Side-chain edits in a minibinder against Helicobacter ribosomal RNA small subunit methyltransferase G

The binder covered a largely helical surface of Helicobacter ribosomal RNA small subunit methyltransferase G, where aromatic and aliphatic side chains lay among charged residues and adjoining loops. Every structure described here was a model of the two proteins together, and every binding outcome was predicted from such models rather than measured.

Target sequence: MLPEVCYKHFTIFGDELLKWNKIHNLTGASSIESVMENIFDSLYPLRFIDDFTSCMDIGSGGGFPAIPLAIAKPQSHFILIEPRNKRSCFLQNIIIQLELNNVQVRPIRIQDVPIAEVNNLDLITSRALMDAKELISLSRKFLKSEGYFLLYKGTRFRQETPSMSIEECFTRENRIYYYKHSRDL

Starting binder, 93 residues: MIEELKQLAEELAKRIGYEDPLIKRLLKLVSELEKALNEKDWQKAKTTAEQTIDTLFEIGKVAKQKNKLDILAALYVVLNIHHNTAQEIKKQQ

Computed backbone of the complex, before any changes:
């Protein structure tokens, strides 16, 4: 049961992403090998983060990390913030095809998310290029006081946030996963 | 879930090869994880699950594309076991 769901969902997601990416340039991933690496990258933090029941993903793009996380965590709810129309349309099609009833897409900017509709979240994720301090400033109001940010960063992250604690950073290959408790902000 | 993980690990061993050092490590860890779960040694189970997750990521890094979905399936199962052991540890606090 679990293995069959995993095979179906990740296969469809990868195939659709590559298909759409040829036409719309949704993401830099241009091969099945790259898609698979992005899936593994998306899931790696599940090894070390606390459990969560609610998550907002900012700048969801072609679905990383949010879609792999939602497939792996069917009991958690995900709100995907993606203002670019072609990307949000792709995400909506994936949600429909995979029957992901735990995911919703909001085709708006993070600045335009109404606090009355989205609040008290356990987790905020992003792999967007936006500066970490700016992203946190725009979105911390949606997060519980005991909630976390989980930001997927590259090697430039050290330059962006020179004051960050080593204890908040987890690494795998060229990725830095910045796992920041809301109360420490 | 441990039975599903054992089955998936054995399938990976058949496809990749029982002689592969990472496969040998995977099979050993899955056996140790089963023992820890049966003994309700939740701290040992959590640590062993983490090592199993790390080994599966290493296998995924070098595996042929055709095997990556099987590795993801195993990751899905052990991530759930890891979550459950963390919950059991919380109950003891």
């Amino acid at each position: 049961m679990l293995p069959e769901v995993c095979y179906k969902h990740f296969t469809i997601f990868g195939d659709e992403l590559l298909k759409w990416n040829k036409i719309h340039n949704l993401t830099g991933a241009s091969s099945i090998e790259s898609v698979m690496e992005n899936i593994f990258d998306s899931l790696y933090p599940l090894r070390f983060i606390d459990d969560f029941t609610s998550c907002m993903d900012i700048g969801s793009g072609g679905g990383f990390p949010a879609i792999p996380l939602a497939i792996a965590k069917p009991q958690s709810h995900f709100i995907l913030i993606e203002p670019r129309n072609k990307r949000s349309c792709f995400l909506q099609n994936i949600i429909i095809q995979l029957e992901l009833n735990n995911v919703q897409v909001r085709p708006i900017r993070i600045q335009d998310v109404p606090i009355a509709e989205v609040n008290n979240l356990d987790l905020i994720t992003s792999r967007a290029l936006m500066d970490a301090k700016e992203l946190i400033s725009l979105s911390r109001k949606f997060l519980k006081s005991e909630g976390y940010f989980l930001l997927y960063k590259g090697t430039r992250f050290r330059q962006e946030t020179p004051s960050m604690s080593i204890e908040e950073c987890f690494t795998r290959e060229n990725r830095i996963y910045y796992y920041k408790h809301s109360r420490d902000l | 879930m441990i039975e599903e993980l054992k089955q998936l690990a054995e399938e990976l061993a058949k496809r990749i090869g029982y002689e592969d050092p990472l496969i040998k490590r995977l099979l050993k860890l899955v056996s140790e994880l089963e023992k820890a779960l049966n003994e309700k040694d939740w701290q040992k189970a959590k640590t062993t699950a983490e090592q199993t997750i790390d080994t599966l990521f290493e296998i995924g890094k070098v595996a042929k594309q055709k095997n990556k979905l099987d590795i993801l399936a195993a990751l899905y199962v052990v991530l759930n076991i890891h979550h459950n052991t963390a919950q059991e540890i919380k109950k003891q606090q």

Binder helix 3 lay against target F40, Y44 and R47, while helix 4 covered target Y7, F10, M36 and F40 and reached target D51. Each variant was made from the template, meaning the best design up to that point, and compared with it. Residues belong to the binder unless marked as the target's.

1. L69->Y replaced a helix 4 leucine that rested on target Y7. The prediction placed this variant below the template. The tyrosine reached target Y7, F10, T11 and M36, while K61 lost contact with target E173. The wider contacts of the ring did not explain the decline.

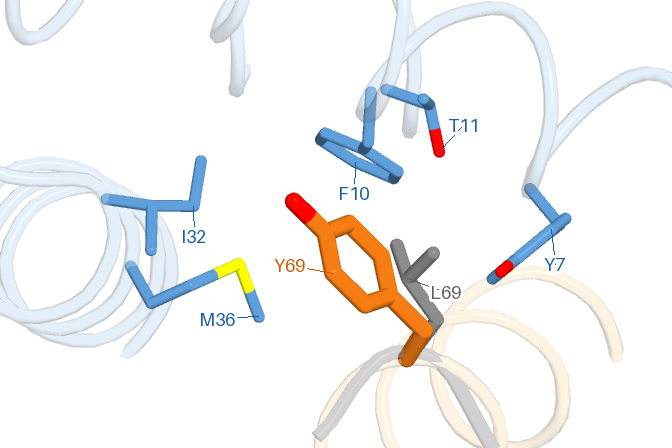
L69->Y beside target Y7, F10, T11 and M36, with the old side chain gray, the new one orange and target residues blue. Here and below, any dashes link polar atoms that lie close in one sampled model; a bond that most other predictions lack is treated as absent in the text.

2. Q65->P changed a helix 4 glutamine lying against target I32. The variant was expected to bind far more weakly than the template. The proline only grazed target E33. Lacking a backbone amide hydrogen, it may also have disturbed the early part of the helix.

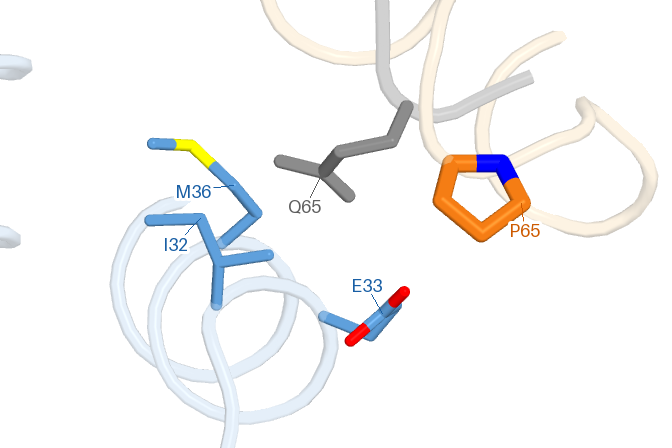
Q65->P with target I32, E33 and M36.

3. L72->F enlarged a helix 4 residue nestled among target F10, M36, I39 and F40. After this edit, the binder was predicted to hold about as tightly as the template, which was retained. The ring exchanged target M36 for target L43, and the binder shifted, with E58 forming a salt bridge to target R47. This nonpolar patch apparently accepted the bulk through rearrangement, without net benefit.

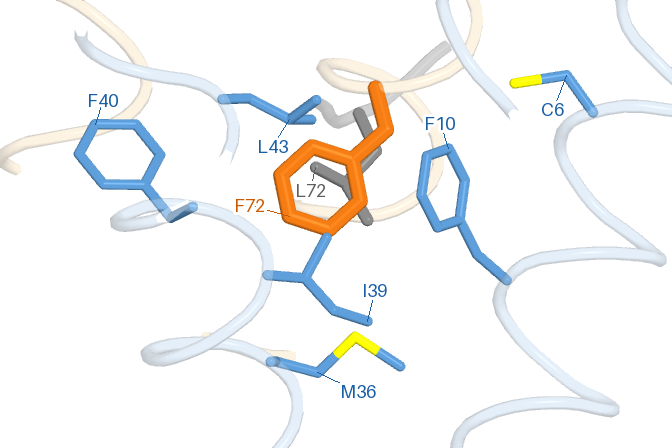
L72->F among target F10, M36, I39, F40 and L43.

4. H82->E altered a helix 4 histidine that lightly brushed target L46 and R47. The resulting binder was a far weaker predicted hit than the template. It could not be placed reliably on the target, and the sparse original contacts did not account for so large a loss.

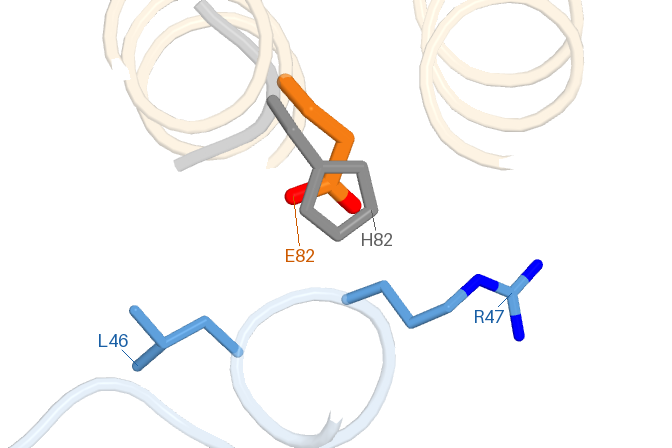
H82->E near target L46 and R47.

5. I53->E put an acid on helix 3 where isoleucine had leaned on target R47. The computed consequence was weakened binding. Despite its complementary charge, the glutamate scarcely met that arginine, suggesting that nonpolar packing mattered more here than charge pairing.

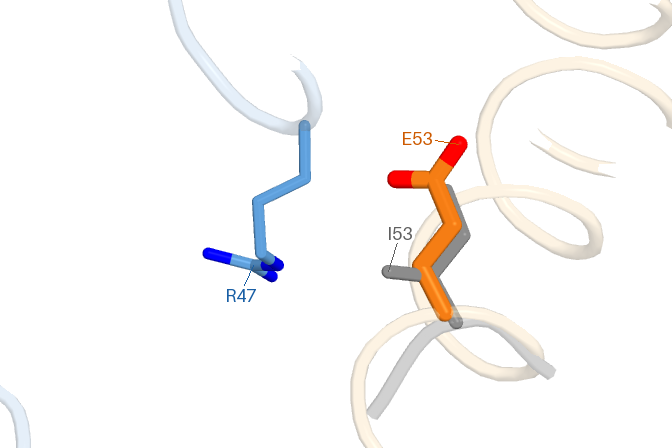
I53->E beside target R47.

6. I53->Q exchanged the same isoleucine, next to target R47, for a neutral amide. For this variant, predicted binding deteriorated sharply. No dependable bound arrangement emerged. Both polar replacements had fared poorly, which pointed to a need for a hydrophobic side chain, although it left unclear why glutamine cost more.

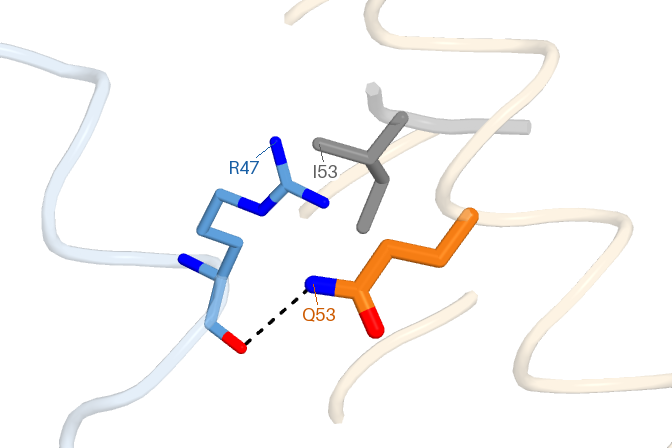
I53->Q beside target R47.

7. K68->Q removed the charge from a helix 4 residue lying across target M36 and F40. The calculation put the variant far below the template. Its position on the target was uncertain. Lysine may have suited the site because its long hydrocarbon stem could cover nonpolar residues while its tip approached the acidic target E37.

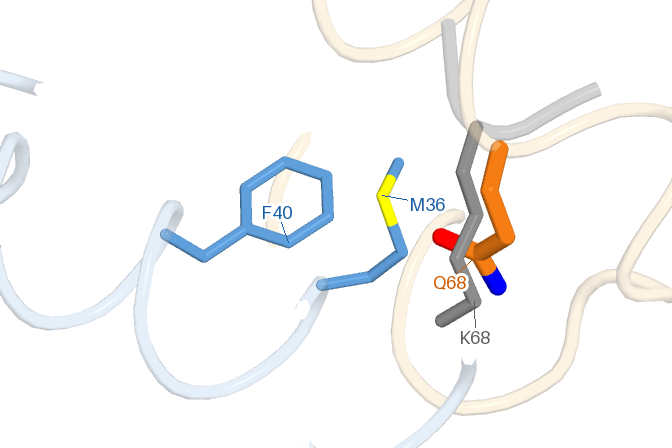
K68->Q with target M36 and F40.

8. F57->W enlarged the helix 3 ring that contacted target F40, Y44 and R172. Much weaker binding than the template's was predicted. The model gave no trustworthy placement, possibly because the indole was too large to fit against the target's aromatic residues.

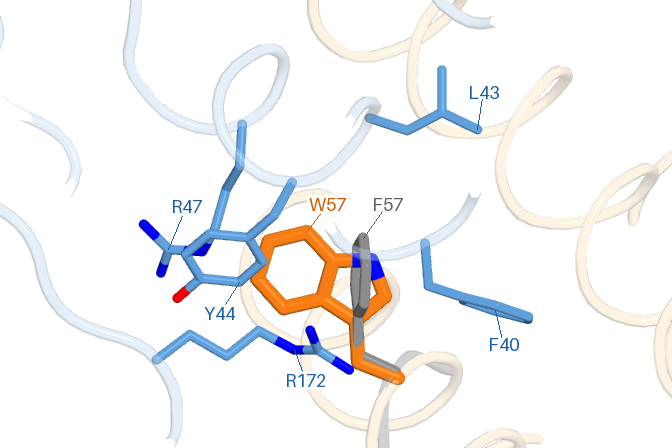
F57->W, laid onto the template's pose, with target F40, L43, Y44, R47 and R172.

9. D54->P replaced a helix 3 aspartate that lay against target R47 and formed a salt bridge with it. After the edit, the modelled hold was far looser than the template's. No clear binding mode remained. Proline could not supply the charge pair and probably distorted the helix too, but the two effects could not be separated.

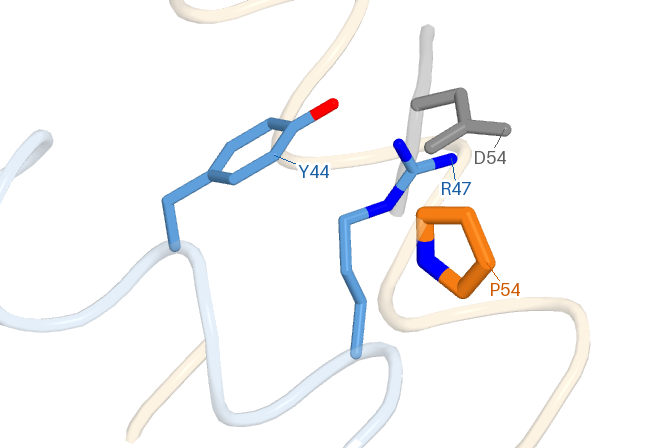
D54->P near target Y44 and R47.

10. F57->L substituted a smaller, aliphatic side chain for the ring touching target F40, Y44 and R172. This binder was predicted to be a much weaker hit than the template. Its placement was unresolved. Together with the tryptophan result, this suggested that the site required the size and flat shape of phenylalanine as well as its hydrophobicity.

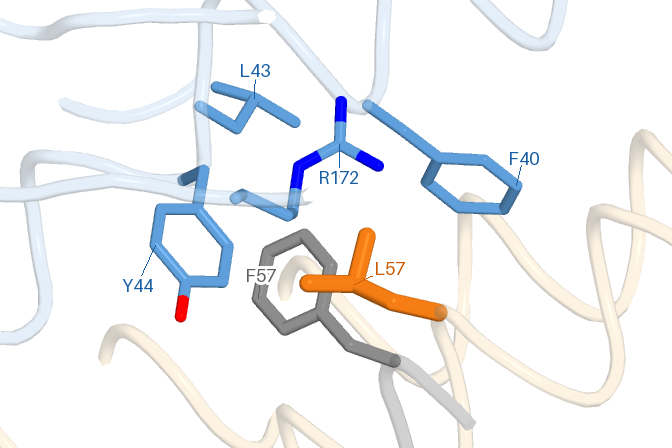
F57->L with target F40, L43, Y44 and R172.

11. E50->R reversed the charge of a helix 3 residue resting on target R47. The predicted consequence was strengthened binding, and the variant became the template. The arginine donated hydrogen bonds to the backbone of target L46, R47 and I49. F57 gained target L43 and R47, although some contacts lapsed, including L75's packing against target F40. Arginine probably helped by reaching the carbonyl oxygens exposed where a target helix ended.

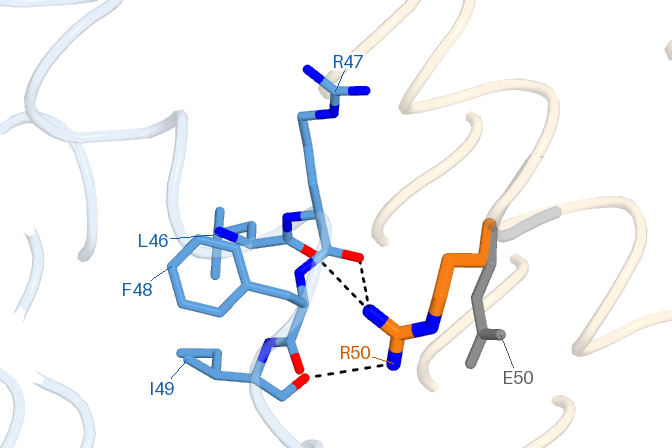
E50->R, with the old binder laid onto the new pose, beside target L46, R47, F48 and I49.

12. L75->K introduced a charge on helix 4, where leucine now only skimmed target F40. Modelling ranked the variant far below the new template. No reliable complex was obtained. Even a lightly engaged leucine may have occupied a space too nonpolar for lysine's charged tip.

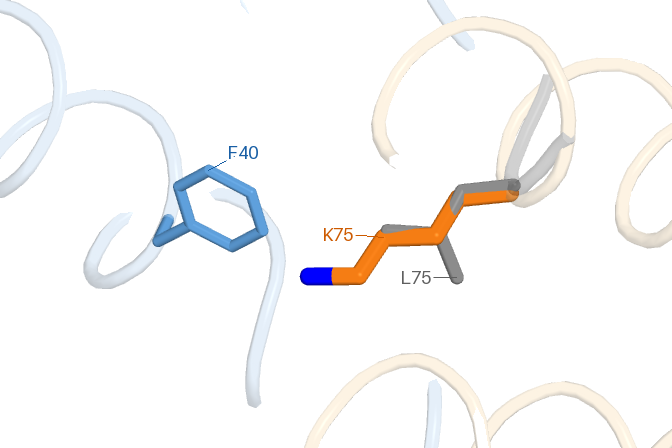
L75->K, laid onto the template's pose, beside target F40.

13. F57->E placed an acid where the phenyl ring now met target F40, L43, Y44 and R47. The variant was expected to bind far less well than the template. It found no convincing position, presumably because the nearby target arginine could not compensate for lost aromatic packing and a partly buried charge.

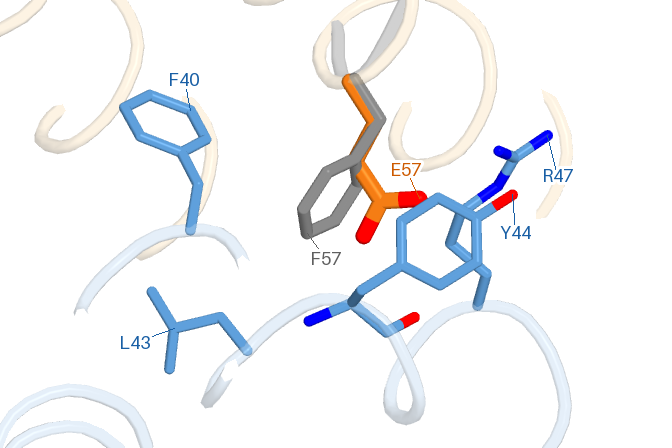
F57->E, laid onto the template's pose, with target F40, L43, Y44 and R47.

14. Y76->A trimmed a helix 4 tyrosine that touched target C6, A72 and P74. Afterward the binder was predicted to hold more tightly than the template, and the edit was carried forward with R50. Alanine kept the contact with target C6, L75 settled back onto target F40, and N80 hydrogen-bonded to the backbone of target A72, although R50 lost its bond to target I49. The bulky ring had perhaps kept the helix from seating well.

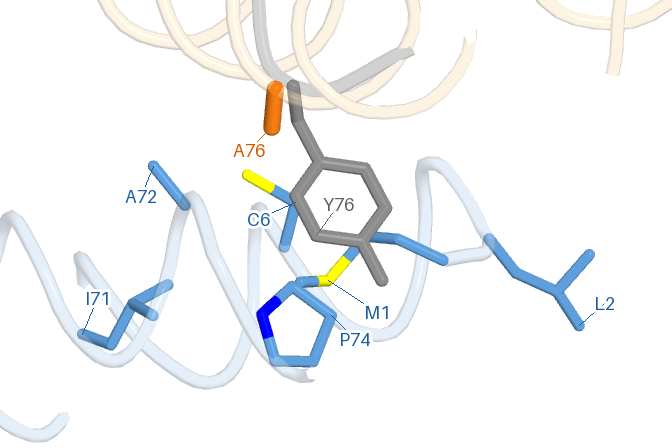
Y76->A among target M1, C6, A72 and P74.

15. L79->A shortened a leucine one turn farther along helix 4, in contact with target L46. This binder was a far stronger predicted hit and replaced the template. The alanine itself made only glancing contact with target L46, A72 and K73. However, I53 now reached target L46, A76 met target A72, and R50 regained its bond to target I49, while H83 lost one to target Q75. Removing bulk probably let both helices fit the surface better.

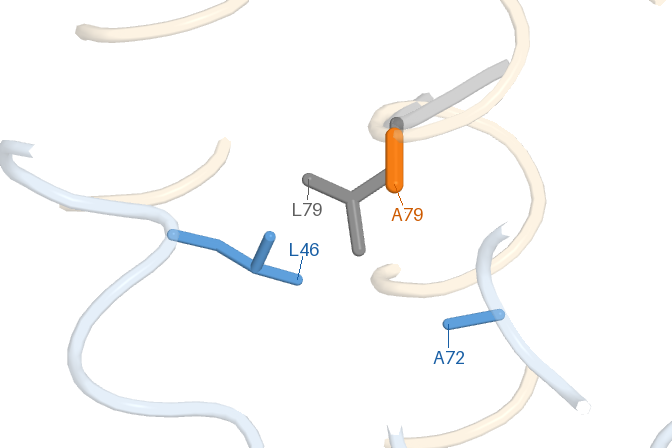
L79->A with target L46 and A72.

16. D70->L replaced a helix 4 aspartate that both touched and hydrogen-bonded to target Y7. Predicted binding persisted essentially unchanged, and the edit was not kept. Leucine lay against the same ring without the hydrogen bond, and N80 gained one to target Q75. The original bond appeared dispensable, or its loss was offset.

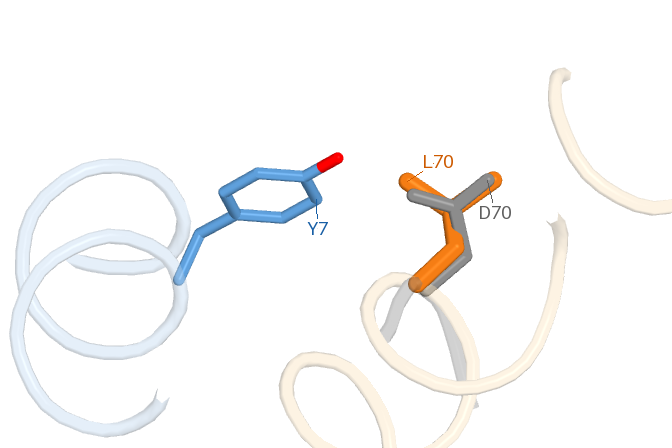
D70->L beside target Y7.

17. A76->V added a branched side chain where alanine contacted target A72. The prediction put it level with the template, which stayed in place. Valine touched target M1, C6, F10 and A72, so there seemed to be room for a modest side chain but little reward for the extra contact.

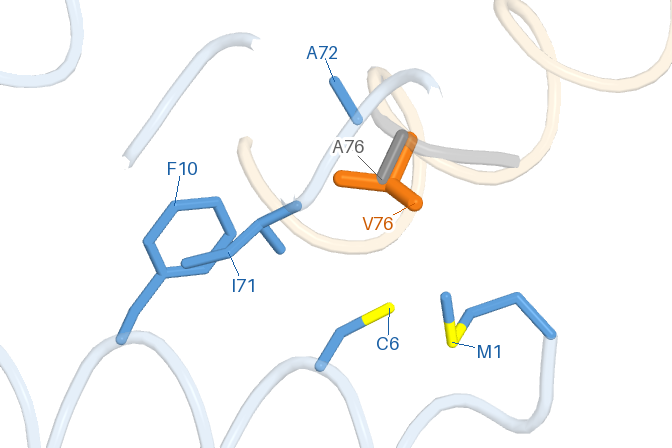
A76->V among target M1, C6, F10 and A72.

18. A76->T brought a hydroxyl group to the same position facing target A72. Binding was expected to be on par with the template, and alanine was retained. Threonine contacted target M1, C6 and A72. With alanine, valine and threonine performing alike, small size appeared to matter more here than polarity.

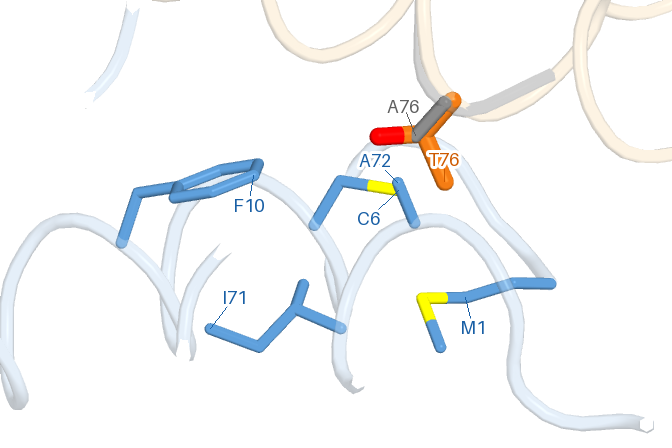
A76->T among target M1, C6, F10 and A72.

The best design overall was variant 15, carrying E50->R + Y76->A + L79->A. Its predicted binding was far better than that of the starting design, and its interface was modelled with confidence.

Final sequence: MIEELKQLAEELAKRIGYEDPLIKRLLKLVSELEKALNEKDWQKAKTTARQTIDTLFEIGKVAKQKNKLDILAALAVVANIHHNTAQEIKKQQ

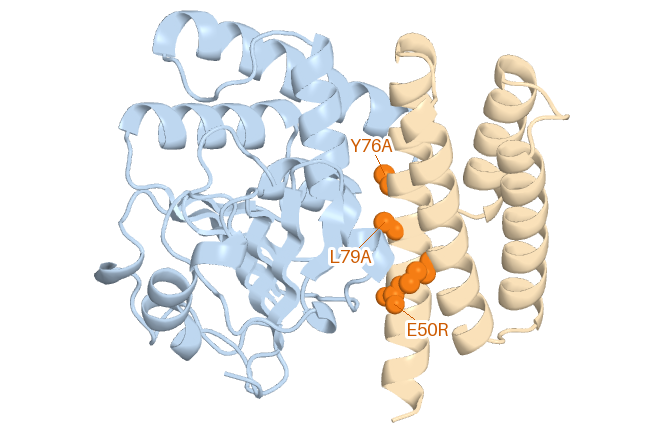
The final complex, with the target pale blue, the binder pale orange and the side chains changed by E50->R + Y76->A + L79->A as orange spheres.

The predictions favored a hydrophobic center around target F40, formed by binder F57, I71, L72, L75 and the stem of K68, whose tip paired with target E37 in the final model. Position 57 accepted only phenylalanine among the residues tried, whereas position 72 took leucine or phenylalanine. Around target R47, the preferred set was a nonpolar I53, a salt-bridging D54 and an arginine at position 50 able to reach the target backbone. Along helix 4, the models favored small side chains: alanine at 79, and alanine, valine or threonine at 76. Position 70 tolerated aspartate or leucine.

The changes to avoid, by these predictions, were proline at 54 or 65, polar residues at 53, charge at 57 or 75, glutamine at 68, tyrosine at 69 and glutamate at 82. On this surface, a side chain that let its neighbors fit appeared to be worth more than one that merely touched more of the target.